A binder at this site on a betaproteobacterial DNA-binding response regulator had a mixed surface to satisfy: helical leucines to cover, polar and acidic side chains among them, and a stretch of backbone open to hydrogen bonding.

Target: MQTIVPQALLIIDDHPVYREALAEILLKQFSTLGIDIKTASNANDGITLVDASEKNWVILLDVLMPGLNGLAGIKVFKQKHSVAHVVSISGLDTQIWEPKVVAAGATLFLSKNYTSLNIFQKLKPLFEDFQSNKAQSVAIEDHKLRLTQRQLEVLQLIALGHPNKIIADYLDIKEQTVKIHINQIFKELRVFNRTQAVLKAQKHQLLTAENVVSNHTP

Starting nanobody: QVQLQESGGGLVQPGGSLRLSCSASGSISSMNIVGWYRQALGKQRELVANILSNGGLLYIDSVKGRFTISRDNAKNMVYLQMNSLKPEDTAVYFCNAQKFPGGRKPRREDYWGQGTQVTVSS

Predicted structure:
């Protein structure tokens, strides 16, 4: 399994005042974490920048841009091997648009009504897996995990390190069905990859380590 | 090829404890997953707790903190310590073992016990 480690943020927005103001504030905040910030005024320029770069990216993409490609832009960036996440940002109604952008592959939907600092706080977790640092556990919210029985079976096989094709063979289902279950597990655990899913399940004590008796070797 | 036999079920009051045991006729250390499922009347069988071959333990949320799964590989035994029992824990409890095939046999092998009744009632 391949993990994409984001190193940079690309802000794509055709409104220059908003784009530059947001970039300035995010640069101040993310520079302390070693994360680069770049901007583009349209999707095509953003694609050129990503394709020419050696970095892995989080894309902050305005849904409503010239060229009629808000949802299509999500799919284009999501297909790139160097794009870890696509985050949609918009002044449009969240209730209407969030399901559409998530279905197209966006990791998050953010409102332009948020302050730039609030936007930073919502983006920051996308880079924290990059640092592999778990020292921060300040506010504990009890989130009730609601995994189905099939999803628990898939999670167990993920925890054993099996790839999707092997999981499919063991469960006697199609590989595409395994991918669907994995996506739903990621949504329920609020994680973005298999490593995070296992760590999150351990943190919630859904998965724990076997006691001393299990270390006995006959 | 492995036969599993449960014991330790019974009637207990809410807040009480029971310890279930599962005896295996073969080596449980060679199994990829061993554990416990339960089936309440009129419900589908559901996972309760598993031990994974990499040492991981999995519990469903409703039993987390109350139930403890363990094993003794030398004795081929799997245990489920059930504390702070609630009426909703009432079910038939089944021991399960799963072996993942190698080579050209793609489907896992499932082994099940016959079940032991646990009833939590005042």
């Amino acid at each position: 399994m391949q993990t994409i480690v984001p190193q940079a943020l690309l802000i794509i927005d055709d409104h220059p005042v908003y784009r530059e103001a947001l970039a300035e504030i995010l640069l101040k905040q993310f520079s302390t974490l070693g994360i680069d910030i770049k901007t583009a005024s349209n999707a095509n320029d953003g694609i050129t920048l990503v394709d020419a770069s050696e970095k892995n990216w989080v894309i902050l993409l305005d849904v409503l841009m010239p060229g009629l490609n808000g949802l299509a832009g999500i799919k284009v960036f999501k297909q790139k091997h160097s794009v870890a996440h696509v985050v949609s940002i918009s002044g449009l109604d969240t209730q209407i648009w969030e399901p559409k952008v998530v279905a197209a592959g966006a990791t998050l939907f953010l409102s332009k009504n948020y302050t730039s600092l609030n936007i930073f706080q919502k983006l920051k977790p996308l880079f924290e897996d990059f640092q592999s640092n778990k020292a921060q556990s300040v506010a504990i919210e009890d989130h009730k995990l609601r995994l189905t029985q099939r999803q628990l079976e898939v999670l167990q096989l993920i925890a054993l390190g099996h790839p999707n094709k092997i999981i499919a063979d063991y469960l006697d289902i199609k590989e595409q069905t395994v991918k669907i279950h994995i996506n739903q597990i990621f949504k329920e655990l609020r994680v973005f990859n298999r490593t995070q899913a296992v760590l999150k399940a351990q943190k919630h004590q859904l998965l724990t380590a076997e006691n001393v008796v299990s270390n006995h070797t006959p | 090829q492995v036969q599993l036999q449960e014991s330790g079920g019974g009637l207990v009051q809410p807040g009480g404890s029971l310890r279930l045991s599962c005896s295996a006729s073969g080596s449980i250390s060679s199994m990829n997953i061993v554990g416990w499922y339960r089936q309440a009347l009129g419900k589908q069988r559901e996972l309760v707790a598993n031990i994974l071959s990499n040492g991981g333990l999995l519990y469903i949320d409703s039993v987390k903190g109350r139930f403890t799964i363990s094993r003794d590989n030398a004795k081929n035994m799997v245990y489920l310590q059930m504390n702070s029992l609630k009426p909703e824990d009432t079910a038939v409890y089944f021991c399960n073992a799963q072996k993942f095939p190698g080579g050209r046999k793609p489907r896992r092998e499932d082994y099940w016990g016959q079940g032991t009744q646990v009833t939590v009632s005042s």

All structures and binding effects below came from computation, not experiment. Numbering is sequential along each chain. Mutations were always in the nanobody, and "the template" means the best design so far.

## Variant 1: L52Y

L52 in CDR2 rested against target Q156 and L160. With L52Y, predicted binding was diminished. No reliable pose emerged, but a longer, more polar ring may have fitted poorly where leucine had sat.

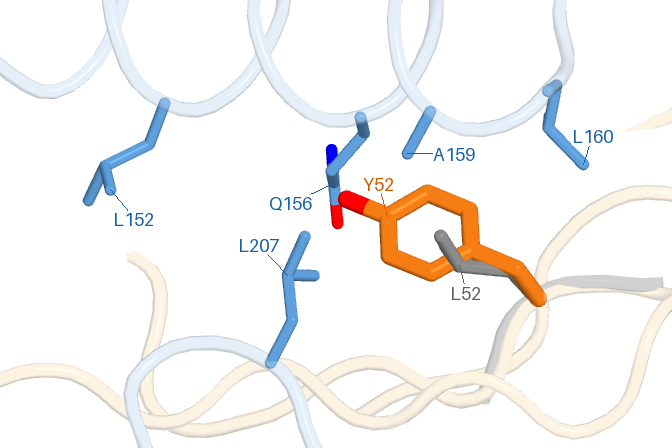
L52Y overlaid on the template pose near target Q156 and L160, with the old side chain gray, the new one orange and target residues blue. Dashes in these pictures mark polar contacts in a single prediction; a bond that most other predictions lack is treated as absent in the text.

## Variant 2: L52F+S53D+L57I

Next to L52, S53 grazed target L160, while L57 paired backbones with target T208 and lay along T208 to E210. Against the template, this variant likely lost on binding. It could not be placed with confidence. Another aromatic at 52 was one suspect, though the other mutations could have contributed.

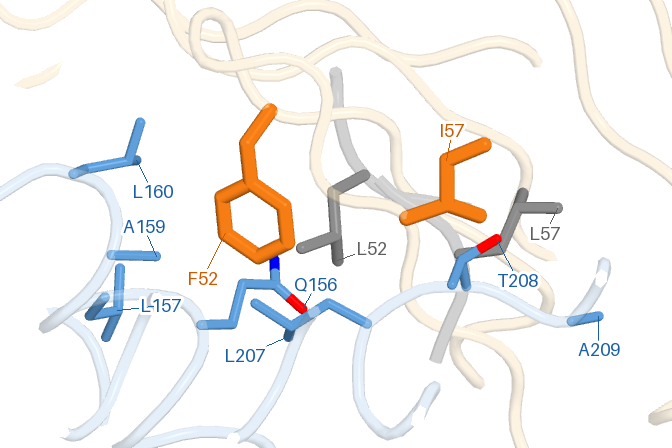
L57I and L52F with target Q156, L160, T208 and A209.

## Variant 3: S53L+L57F+P106S

S53 and L57 bordered target L160 and T208 respectively, and P106 in CDR3 leaned on target D169. The combination was predicted to leave the nanobody a poorer binder. Its pose was uncertain, so contacts offered no explanation.

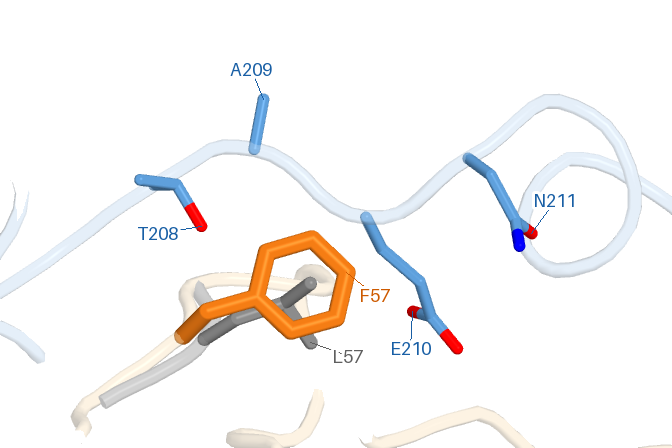
L57F overlaid on the template pose beside target T208 to N211.

## Variant 4: G56A+Y59V

In CDR2, G56 skimmed target T208, and Y59 made a backbone hydrogen bond with target L206. The computed consequence of this pair was a large improvement in binding, and it became the template.

A56 and V59 kept those same contacts. Elsewhere, binder L58 gained packing against target L206, and P106 lost its packing on target D169. Alanine may have stiffened the loop, or valine favored an extended backbone, but neither was tested alone.

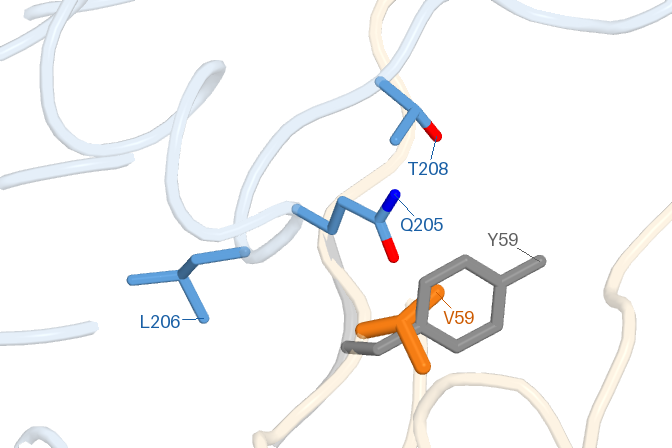
Y59V beside target Q205, L206 and T208.

## Variant 5: L52Y+V59L

This pair altered L52, still against target Q156 and L160, and V59, paired with target L206. Binding dropped sharply, per the model. No dependable pose was found. Tyrosine at 52 had already hurt by itself, so the loss could not be pinned on V59L.

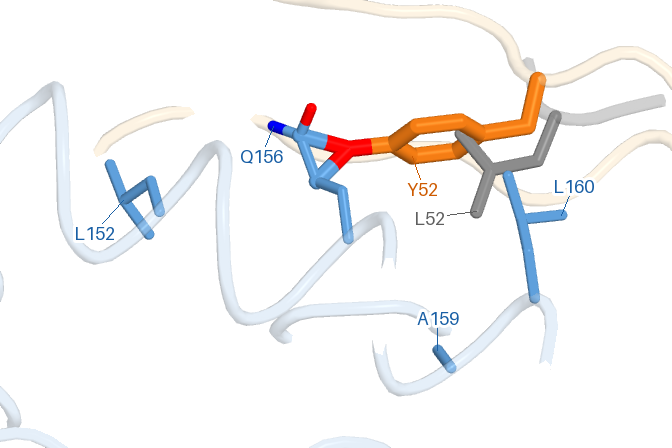
L52Y among target L152, Q156, A159 and L160.

## Variant 6: I33T+N50T

I33 in CDR1 covered target Q156 and L160, and N50 in CDR2 hydrogen-bonded to that glutamine. In the double mutant, predicted binding was diminished.

T50 kept the hydrogen bond, but T33 hardly reached either partner, and binder L47 lost its packing against target L152. Thinner nonpolar coverage was a plausible cause.

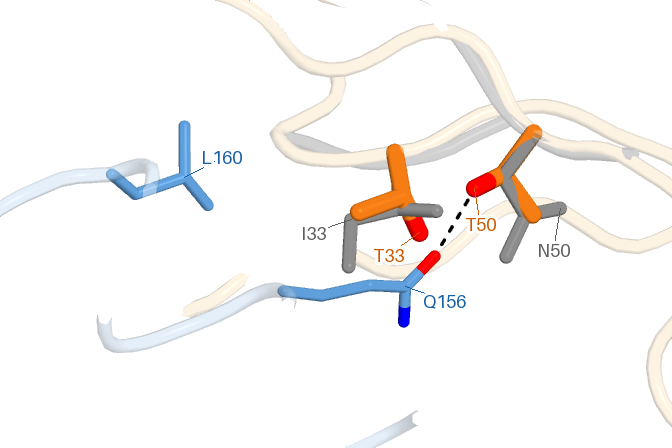
I33T and N50T facing target Q156 and L160.

## Variant 7: I33V+N50R

The same two residues around target Q156 were changed, this time to valine and arginine. Against the template, the pair likely lost heavily on binding. The pose was unresolved; arginine might have crowded the glutamine, while valine offered less packing surface.

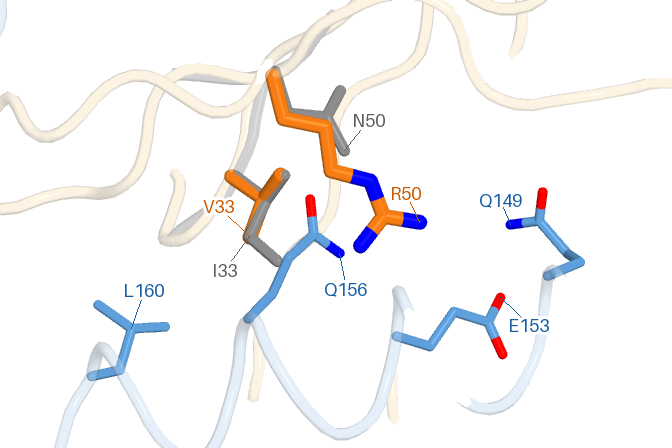
N50R and I33V overlaid on the template pose near target Q149, E153, Q156 and L160.

## Variant 8: F100Y

F100 in CDR3 sat against target L157 and Y170. F100Y was predicted to leave binding about unchanged, and the template stayed.

Y100 kept target Y170 but traded L157 for D169. The hydroxyl may have drawn the ring toward more polar surroundings for no net gain.

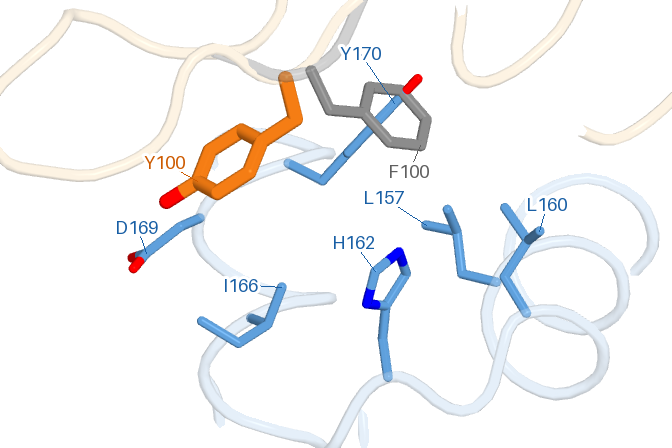
F100Y near target L157, D169 and Y170.

## Variant 9: I33L+I51M+L58I

I33 contacted target Q156 and L160, I51 brushed E210, and L58 nestled among L152, Q156, L206 and L207. The modelled consequence was much worse binding.

L33 no longer packed against target L160, I58 lost L152 and L206, and M51 remained peripheral. Leucine and isoleucine differ only in branching, so shape probably mattered at 33 or 58, although M51 could also have disturbed the nanobody itself.

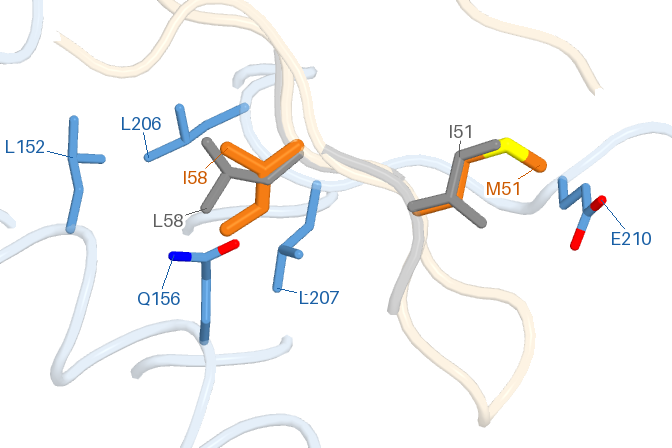
L58I and I51M with target L152, Q156, L206, L207 and E210.

## Variant 10: N54W

N54 in CDR2 hydrogen-bonded to the backbone of target A159 and touched L160. When tryptophan was tried, binding dropped steeply, per the model. There was no trustworthy pose, but a bulky indole probably could not reproduce the small amide's bonding geometry.

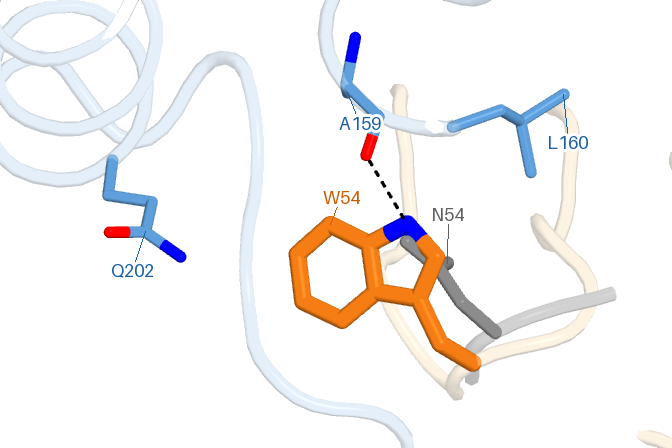
N54W near target A159, L160 and Q202.

## Variant 11: R108Y

R108 in CDR3, salt-bridged to target E153 in the starting design, only grazed E153, Y170 and L171 in the template. With R108Y, predicted binding was greatly diminished.

Y108 settled against target Y170, and the pose shifted. Positive charge near E153 may have mattered more than the light contacts suggested.

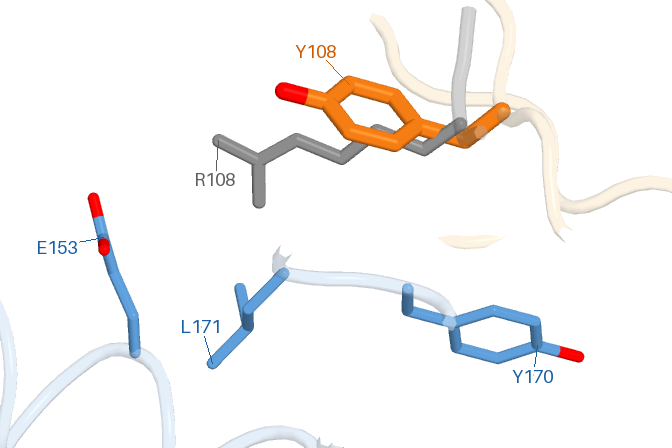
R108Y beside target E153, Y170 and L171.

## Variant 12: G55Q+K105S+R108D

G55 shared a backbone hydrogen bond with target E210, K105 had no lasting target contact, and R108 lay near target E153. Against the template, this variant likely lost badly on binding.

No convincing pose resulted. Removing two positive charges and adding a negative one near an acidic surface could have been responsible, as could losing glycine's backbone freedom.

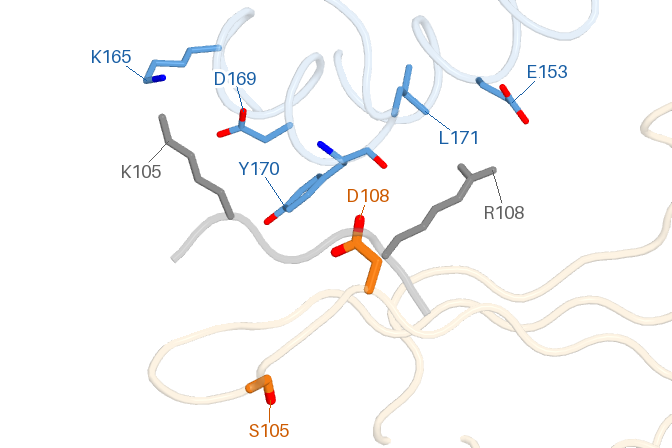
R108D and K105S overlaid on the template pose near target E153, K165 and D169.

## Variant 13: L52R+L58W

Both leucines flanked target Q156, with L52 also meeting L160 and L58 meeting L152, L206 and L207. The pair was predicted to make a far poorer binder. Its placement was uncertain, but a charge and a large ring presumably suited these leucine-lined spots poorly.

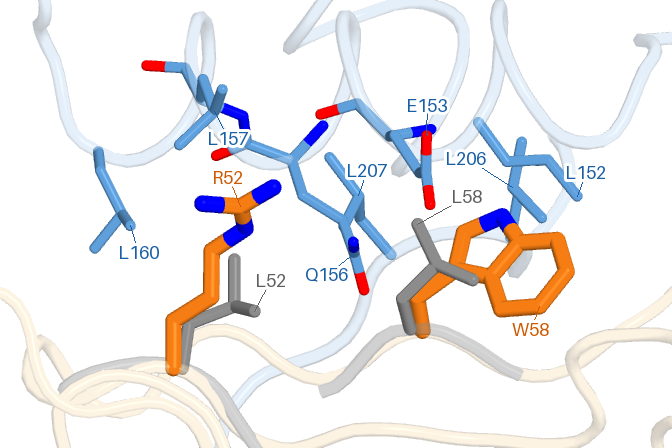
L52R and L58W overlaid on the template pose among target L152, Q156, L160 and L207.

## Variant 14: P101I

P101 in CDR3 made only glancing contact with target Y170. The computed consequence of P101I was improved binding, and it was carried forward.

I101 was just as peripheral, but binder P106 regained its packing against target D169. Removing proline's constraint may have let the loop settle more favorably.

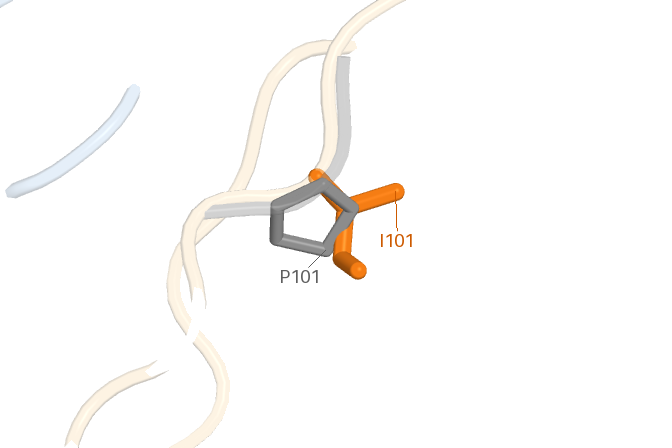
P101I, with no target residue close enough to be drawn.

## Variant 15: A56L+F100L+R107K

A56 skimmed target T208, F100 now covered L157, L160 and Y170, and R107 brushed D169 and Y170. Binding rose, per the model, and all three mutations entered the template.

L56 lightly reached target A159, Q202 and L207 to A209. L100 held L157 and Y170, K107 grazed Y170, and binder L57 lost its packing on target A209. The wider reach at 56 might have helped, but no variant isolated it.

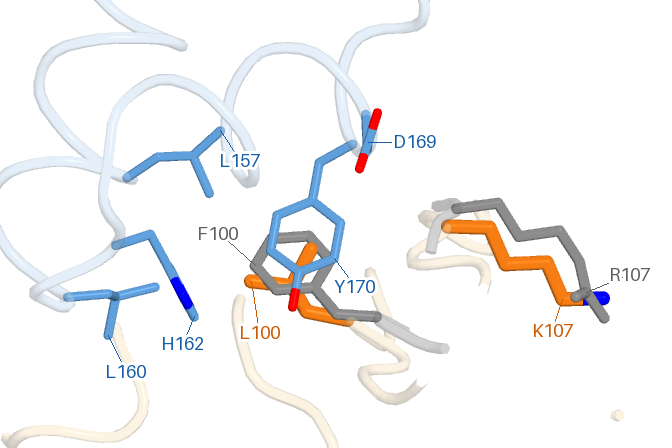
F100L and R107K near target L157, L160, D169 and Y170.

## Variant 16: I51L+L56Q+P106E

I51 lay at the edge of target E210, L56 made its light contacts around T208, and P106 pressed against I166, D169 and Y170. In this mutant, predicted binding was greatly diminished.

Without a reliable pose, the cause stayed open. Glutamate beside target D169 could have been repelled, and nonpolar surface was given up at both 56 and 106.

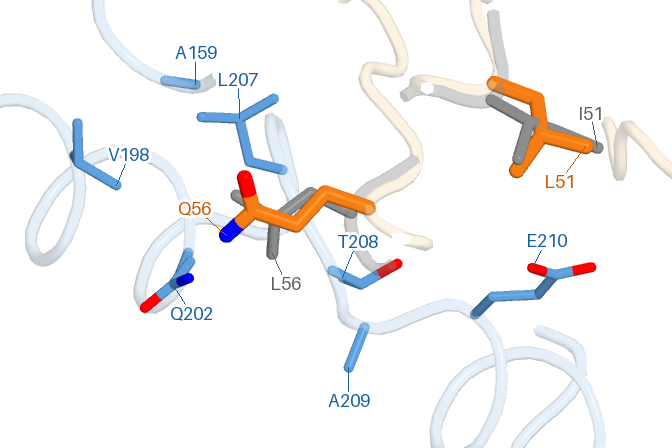
L56Q and I51L near target A159, Q202, T208 and E210.

## What the predictions favored

The best design was variant 15, carrying G56L+Y59V+F100L+P101I+R107K relative to the start. It was predicted to bind far better than the starting nanobody, with a confidently modelled interface.

Final sequence: QVQLQESGGGLVQPGGSLRLSCSASGSISSMNIVGWYRQALGKQRELVANILSNGLLLVIDSVKGRFTISRDNAKNMVYLQMNSLKPEDTAVYFCNAQKLIGGRKPKREDYWGQGTQVTVSS

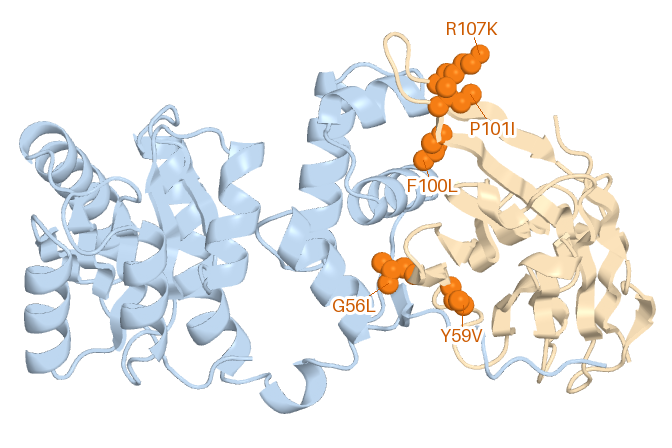
The final complex, with the target pale blue, the binder pale orange and side chains that differ from the start as orange spheres.

The predictions favored a CDR2 whose backbone at 55, 57 and 59 paired with target E210, T208 and L206. Beside it, aliphatic I33, L52 and L58 covered the target's leucines, while small polar N50 and N54 bonded to target Q156 and the A159 backbone. Framework residues added polar links, including a salt bridge from R71 to target E210.

In CDR3, the favored arrangement put a hydrophobic residue at 100 and proline at 106 around target Y170, with R108 paired to target E153. Gains came in variants that changed lightly engaged or backbone-bonded positions such as 56, 59 and 101 and spared the central CDR2 packing.

The predictions argued most directly against tyrosine at 52 or 108 and tryptophan at 54. Combined mutations also cautioned, less conclusively, against reshaping 33 or 58, placing arginine at 50 or 52, and bringing acidic residues to 106 or 108.